Engineer: The surface this nanobody covers, on an Actinomycetes sulfurtransferase, is mostly loop, with exposed prolines, several acidic side chains and helices at its edges.

The target sequence is: MGADALERVAVVVDARAPERFRGEAEPVDPVAGHVPGAVNVDTARNLDNHGHFRGAAELRELYAGVGATEGADVAAYCGSGVTATHDILAMEVAGIHSALFASSWSGWVADPEHPVERG

The starting nanobody is: QVQLVESGGGLVQAGGSLRLSCAASGFTFRVWRMEWYRQAPGKEREGVASISPNGHGTRYADSVKGRFTISRDNAKNTVYLQMNSLKPEDTAVYYCNVKGTLRSRGDYNYWGQGTQVTVSA

Co-folded model of the target and the binder:
């Protein structure tokens, strides 16, 4: 989905590391921060201590904590659109359907008139 | 240029209701968080309510939670504040606010001129 379609979803999930979300580090793009109104679920949070996906119930609780529940309209993004599929897969395991904002952070900041949130 | 124009203020008796509007122009309204602030005489300006671009993320100051509702209409570039069960303590100038960071301009912060709300005992 494109950036203009994000206004139609209830929850926008940023799959990047928290320091990139908060605007504390941005090694790739010219502007640090996140899409206004987005919530952060780093892909590492989908995994247990052994690098396997957490169980469905645990993932459901994780995503419910940021408002992403079954039946909600959810989109996920990351830096360039590849790693956000990790959160999408984790949400599918949890029974939550979500769409990819494929151009992600790089696409968002390519428009110089798009606002940025930090923190 | 960014413009925010508040309306709907006035004098109301305690227990009454008012609906404030803020008409926005000069920016892409639908992608920005919008907020309401208020300032009573002799007090610092305080946050009242906040609404995410898509309208689904709302936050309220504890003093107004359950009584005030923020909403937005992205087709009309307008943010609203429905104020119910008004108290004399709600007397203030109410301001519409947009703030954030743009790649093109860095940090910026725009305020409307405000609308007076006066709640009589």
């Amino acid at each position: 989905m494109g950036a203009d379609a994000l206004e139609r979803v209830a929850v926008v999930v940023d799959a990047r590391a928290p320091e990139r979300f908060r605007g504390e580090a941005e090694p790739v793009d010219p502007v640090a921060g996140h899409v206004p109104g987005a919530v952060n679920v780093d892909t590492a949070r989908n995994l247990d201590n052994h690098g396997h996906f957490r169980g469905a119930a645990e993932l459901r609780e994780l995503y419910a904590g940021v408002g992403a529940t079954e039946g909600a309209d959810v989109a996920a993004y990351c830096g360039s659109g590849v790693t956000a599929t990790h959160d999408i897969l984790a949400m599918e395991v949890a029974g939550i359907h979500s769409a990819l904002f494929a151009s992600s952070w790089s696409g968002w900041v390519a428009d110089p008139e798009h606002p940025v949130e930090r923190g | 240029q960014v413009q925010l124009v508040e309306s709907g203020g006035g004098l109301v008796q305690a227990g009454g209701s008012l609906r404030l509007s803020c008409a926005a122009s000069g920016f892409t309204f639908r992608v920005w968080r919008m907020e309401w602030y208020r300032q009573a005489p002799g007090k610092e300006r305080e946050g009242v309510a906040s609404i995410s671009p898509n309208g689904h993320g709302t936050r309220y100051a504890d003093s107004v939670k359950g009584r005030f509702t923020i909403s937005r209409d992205n087709a009309k570039n307008t943010v609203y504040l429905q104020m119910n069960s008004l108290k004399p303590e709600d007397t203030a100038v109410y301001y519409c606010n947009v703030k954030g960071t743009l790649r093109s301009r860095g940090d910026y912060n725009y305020w409307g001129q405000g609308t007076q709300v006066t709640v009589s005992a």

Analyst: Every structure and outcome here is predicted, and none is measured. Numbering runs sequentially along each chain, without an antibody scheme. Swaps are always in the binder, and each mutant is built on the template, the best design so far.

Engineer: In CDR3, L102 rests against target E113, and S104 grazes target P112 and E113. What do L102F and S104R do?

Analyst: They are predicted to impair binding severely. No reliable pose emerges, so contacts cannot show which of the larger side chains is responsible.

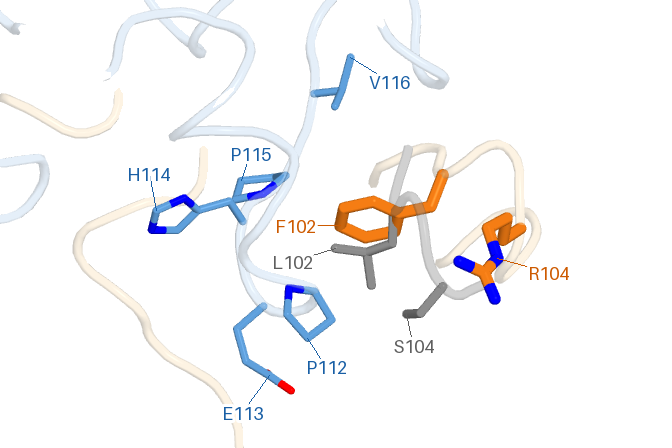
L102F and S104R near target P112 to V116, with old side chains gray, new ones orange and target residues blue. Dashes in these pictures mark polar contacts in a single prediction; the text counts only contacts that most of the models share.

Engineer: What about S104D alone, at that light contact with target P112 and E113?

Analyst: This mutant is a better predicted binder and becomes the template. D104 only brushes target P112, so the contacts do not explain the gain.

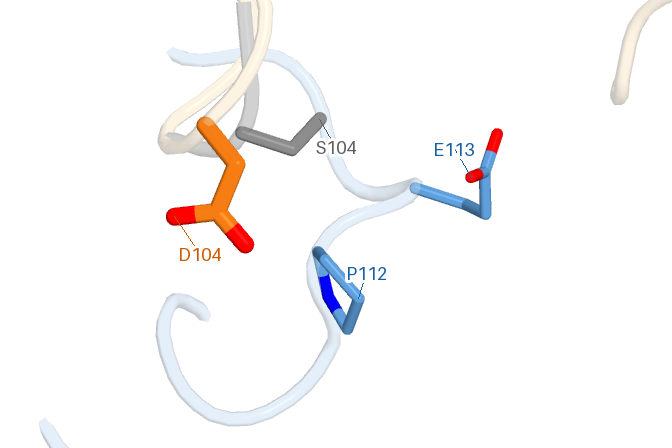
S104D beside target P112 and E113.

Engineer: Binder V31 sits against target W108 and P115, and S52 grazes target G37. Binder R103 lies on target V31 and P112 and hydrogen-bonds to the backbone of V109 and A110. How do V31Y, S52F and R103Y fare?

Analyst: They make a much poorer predicted binder, with no dependable pose. A new aromatic ring in each CDR may crowd the interface, and tyrosine cannot reproduce arginine's array of hydrogen-bond donors.

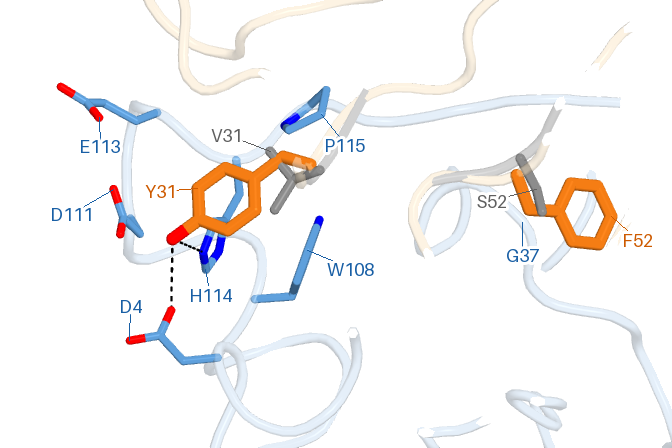
V31Y and S52F with target G37, W108, P115 and their neighbors.

Engineer: And S52L by itself, where the CDR2 serine just reaches target G37?

Analyst: Predicted binding is essentially unchanged, and the template stays. Leucine settles against target G37, but binder P53 loses its contact with target P36, so the effects may cancel.

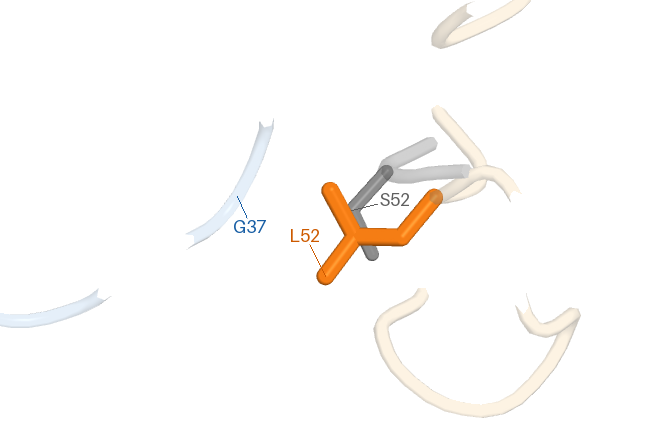
S52L beside target G37.

Engineer: Take V31K, S52I and R105K. The valine contacts target W108 and P115, the serine skims G37, and the arginine forms a salt bridge with E113.

Analyst: The trio is predicted to improve binding and is carried forward. K31 lies against target H114 and P115, I52 covers target G37, and K105 keeps only a faint contact with target E113. Lysine may suit the acidic surroundings of CDR1, and isoleucine may fill space over the glycine, but no single swap can be credited.

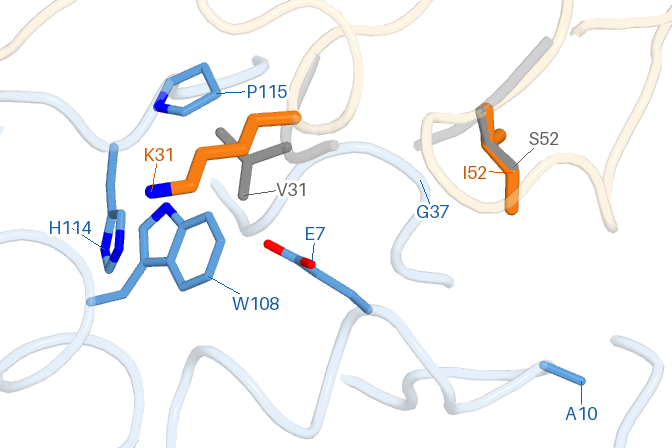
V31K and S52I with target G37, W108, H114 and P115.

Engineer: Neither framework V48 nor CDR3 Y108 touches the target consistently. What happens with V48L and Y108I?

Analyst: The result is a better predicted binder and the new template. Neither new residue makes a lasting target contact. An effect on the nanobody's own packing is possible, though the contacts offer no explanation.

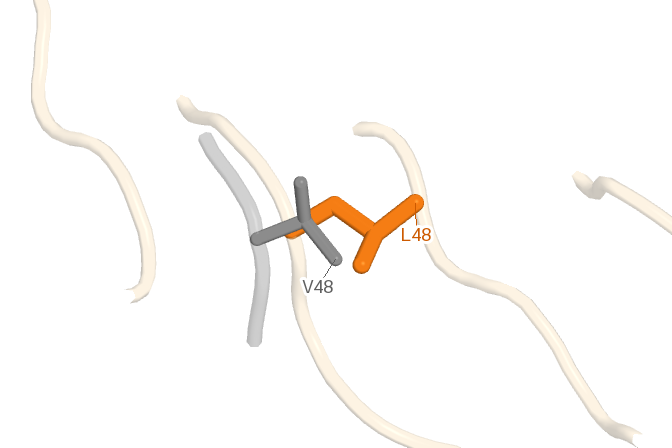
V48L, with no target residue close enough to be drawn.

Engineer: Binder R30 forms a salt bridge with target E7, and N54 hydrogen-bonds to the target backbone at V9 and A10. What of R30F with N54E?

Analyst: That pair is predicted to impair binding greatly. F30 has no stable contact, and E54 lies against target E7 without the backbone bonds. Binder T101 and D107 also lose their hold on target R118. Glutamate lacks asparagine's amide donor and brings like charges together, which may contribute.

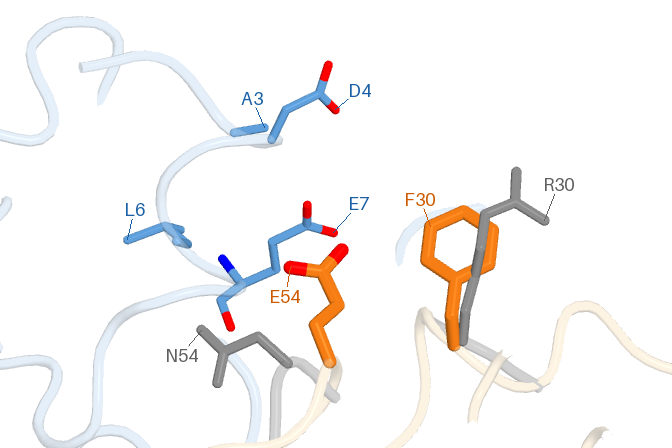
N54E and R30F near target A3, D4, L6 and E7, with the old binder laid onto the new pose.

Engineer: How about L102I and R103Y? The leucine leans on target E113, while the arginine covers target V31 and P112 and bonds to the V109 and A110 backbone.

Analyst: This is a far poorer predicted binder. Y103 keeps the packing but loses the hydrogen bonds, and I102 only skims target P112 to H114. Binder K105 gains a salt bridge to target E113, while D107 loses its own to target R118. CDR3 probably sits less snugly overall.

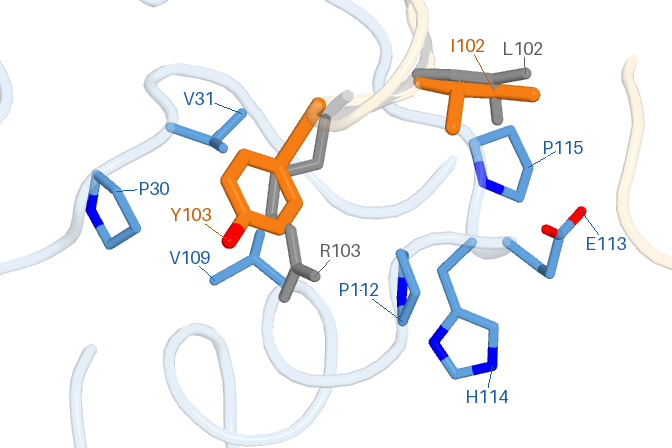
R103Y and L102I with target V31, V109, P112 and E113.

Engineer: Binder I52 covers target G37, and D104 brushes target P112. Binder T101 pairs backbones with target V116 and contacts V116 and R118. What do I52L, T101H and D104S give?

Analyst: A poorer predicted binder. L52 and H101 keep those contacts, H101 adds a hydrogen bond to target R118, and S104 bonds to target P112 and E113. However, packing against target E7, P36 and E117 is lost elsewhere. Those losses, or undoing the helpful S104D, may outweigh the added bonds.

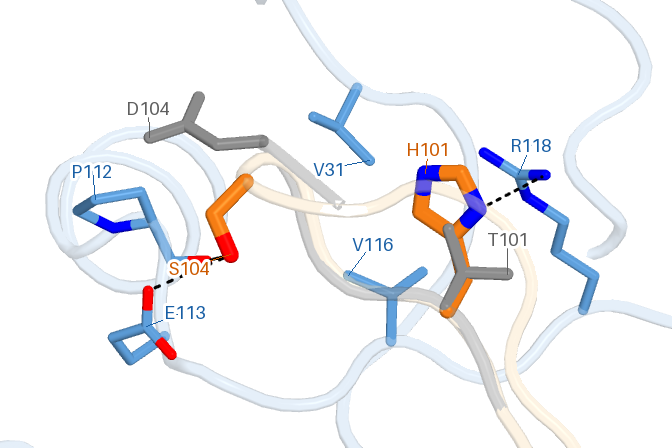
T101H and D104S with target P112, E113, V116 and R118.

Engineer: Consider R30K and P53M, where the arginine pairs with target E7 and the proline rests on target P36.

Analyst: Predicted binding holds about level, so the template is unchanged. K30 lets go of the target, while M53 reaches both target P36 and W108. Binder K31 trades the template's salt bridge to target D4 for bridges to D111 and E113, and I52 leaves target G37. Gains and losses seem to balance.

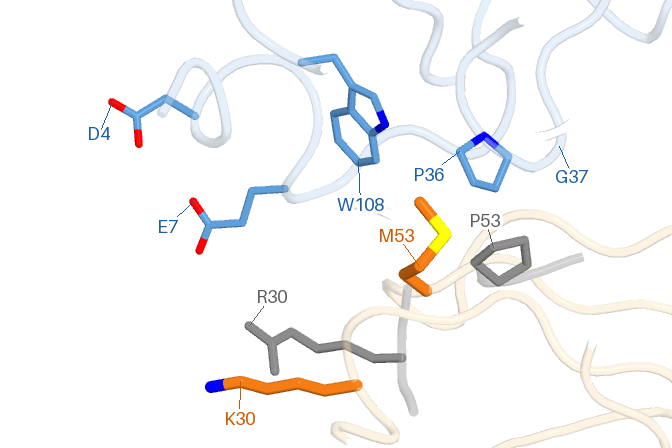
P53M and R30K with target E7, P36, G37 and W108.

Engineer: L102A and R103G trim away the side chains that meet target E113, V31, P112 and the V109 and A110 backbone. What follows?

Analyst: They are predicted to impair binding sharply. A102 makes only glancing contacts, and G103 forms a backbone hydrogen bond with target H114. That probably cannot replace the lost packing and bonds, and glycine may also loosen the loop.

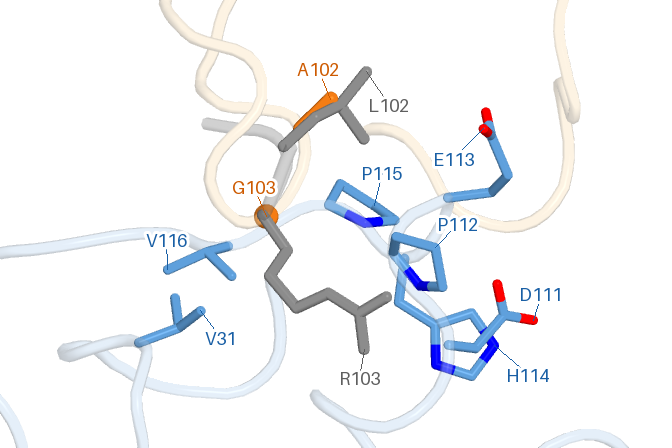
R103G and L102A with target V31 and D111 to V116.

Engineer: And R30G alone, removing the side chain that pairs with target E7?

Analyst: It makes little difference to predicted binding, and the template keeps R30. Glycine hardly reaches target E7, so this salt bridge appears dispensable. That casts suspicion on N54E in the earlier pair, although phenylalanine could have its own cost.

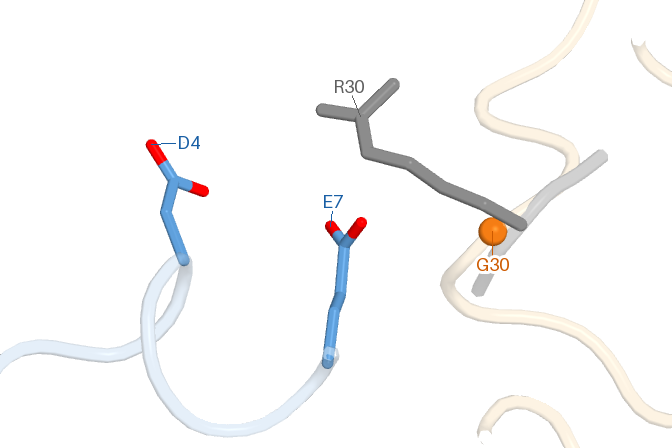
R30G near target D4 and E7.

Engineer: Binder I52 and P53 lie on target G37 and P36, respectively. How does I52L with P53K do?

Analyst: It is a much poorer predicted binder, without a trustworthy pose. Since leucine is tolerated at 52 in an earlier template, a charged lysine at the nonpolar proline contact is the likelier cause.

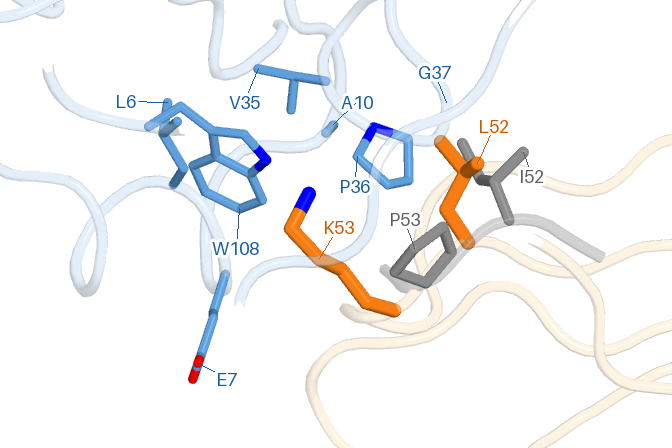
P53K and I52L with target P36, G37, W108 and nearby residues.

Engineer: What does R103L do alone, given the arginine's packing on target V31 and P112 and its bonds to the V109 and A110 backbone?

Analyst: The swap is predicted to impair binding. Leucine preserves the packing, but its side chain cannot donate hydrogen bonds. This isolates position 103 and suggests that arginine's polar tip adds something that packing alone does not supply.

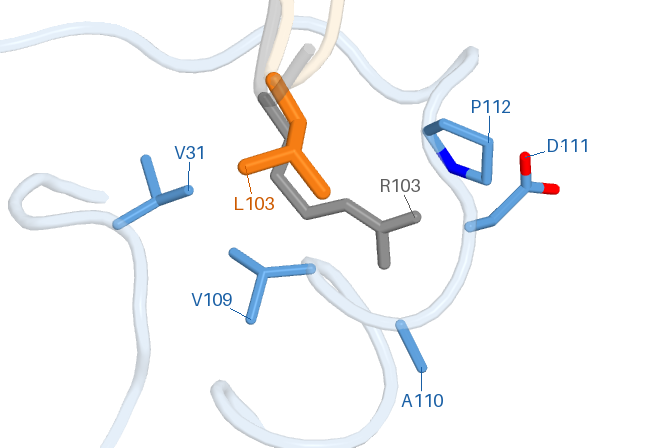
R103L with target V31 and V109 to P112.

Engineer: Binder K31 bridges to target D4 and lies along H114 and P115, while I52 and P53 cover target G37 and P36. What about K31R, I52M and P53I?

Analyst: Together they are predicted to impair binding heavily. R31 keeps the lysine's contacts and adds target A3, and M52 still covers target G37. I53, however, leaves target P36 and merely grazes E7. Losing that packing may matter, but the swaps cannot be separated.

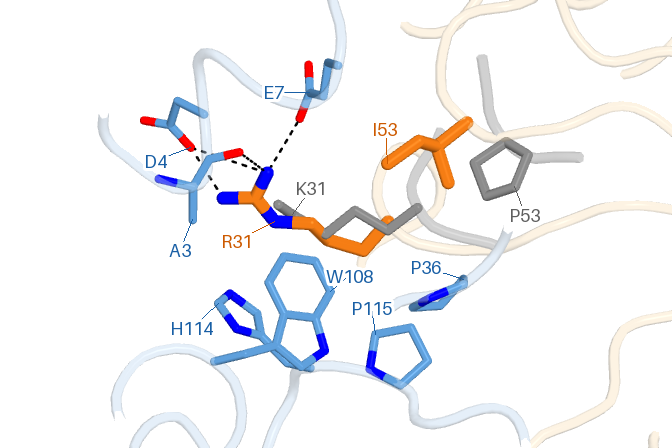
K31R and P53I with target A3, D4, E7, P36, H114 and P115.

Engineer: Suppose I52F and L102H replace the residues resting on target G37 and E113.

Analyst: That mutant is a far poorer predicted binder. F52 stays against target G37, but H102 scarcely meets target P112 and E113. Weaker packing at 102 is a plausible cause, as is excess bulk at 52.

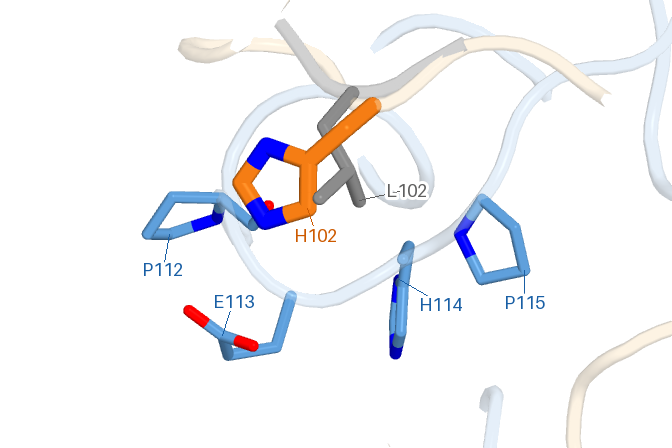
L102H beside target P112 to P115.

Engineer: What comes of K31R, P53A and L102P? The lysine meets target D4, H114 and P115, the proline meets P36, and the leucine meets E113.

Analyst: They are predicted to impair binding drastically, and no pose is reliable enough to interpret. Removing one proline and introducing another could reshape both CDR2 and CDR3.

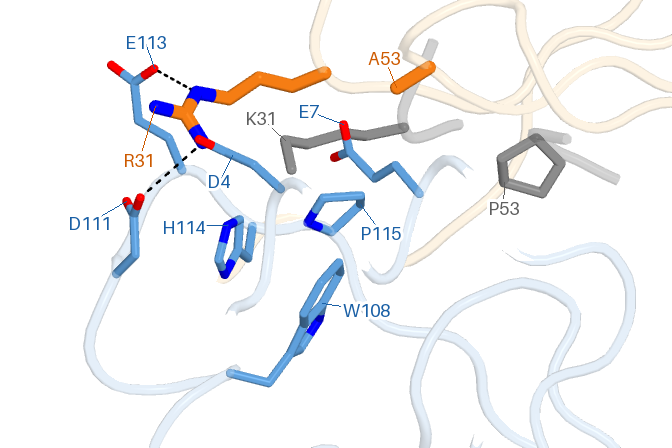
K31R and P53A with target D4, E7, W108, H114 and P115.

Engineer: Which design comes out best overall?

Analyst: The template carrying V31K, V48L, S52I, S104D, R105K and Y108I. It is a far better predicted binder than the start, with a confidently modelled interface.

Its sequence is: QVQLVESGGGLVQAGGSLRLSCAASGFTFRKWRMEWYRQAPGKEREGLASIIPNGHGTRYADSVKGRFTISRDNAKNTVYLQMNSLKPEDTAVYYCNVKGTLRDKGDINYWGQGTQVTVSA

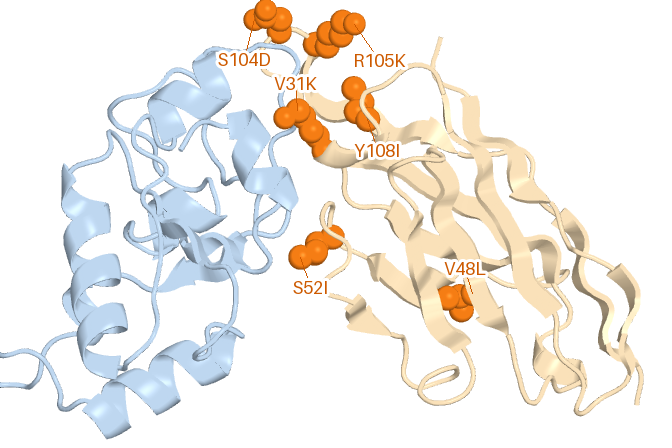
The whole final complex, with the target pale blue, the binder pale orange and side chains that differ from the start as orange spheres.

Engineer: What does this target want from a binder?

Analyst: The predictions favor a CDR3 fitted along the target from V109 to R118. Arginine at binder 103 has direct support, supplying both packing and hydrogen bonds to the target backbone. Leucine at 102 looks important too, though it is never swapped alone. Binder T101 pairs with the target V116 backbone, D107 and R33 form salt bridges to target R118 and E117, and aspartate is preferred to serine at 104.

In the other loops, the favored pattern is lysine at 31 near target D4, an aliphatic residue at 52 over target G37, proline or perhaps methionine at 53 against target P36, and asparagine at 54 bonding to the target backbone. Binder position 30 can do without its salt bridge, while L48 and I108 help as a pair without steady contact.

The predictions argue against stripping the side chains at 102 and 103 and, less certainly, against charges at 53 or 54 and added aromatic bulk across the loops. Extra contacts alone do not make a better predicted binder, especially when existing packing is lost.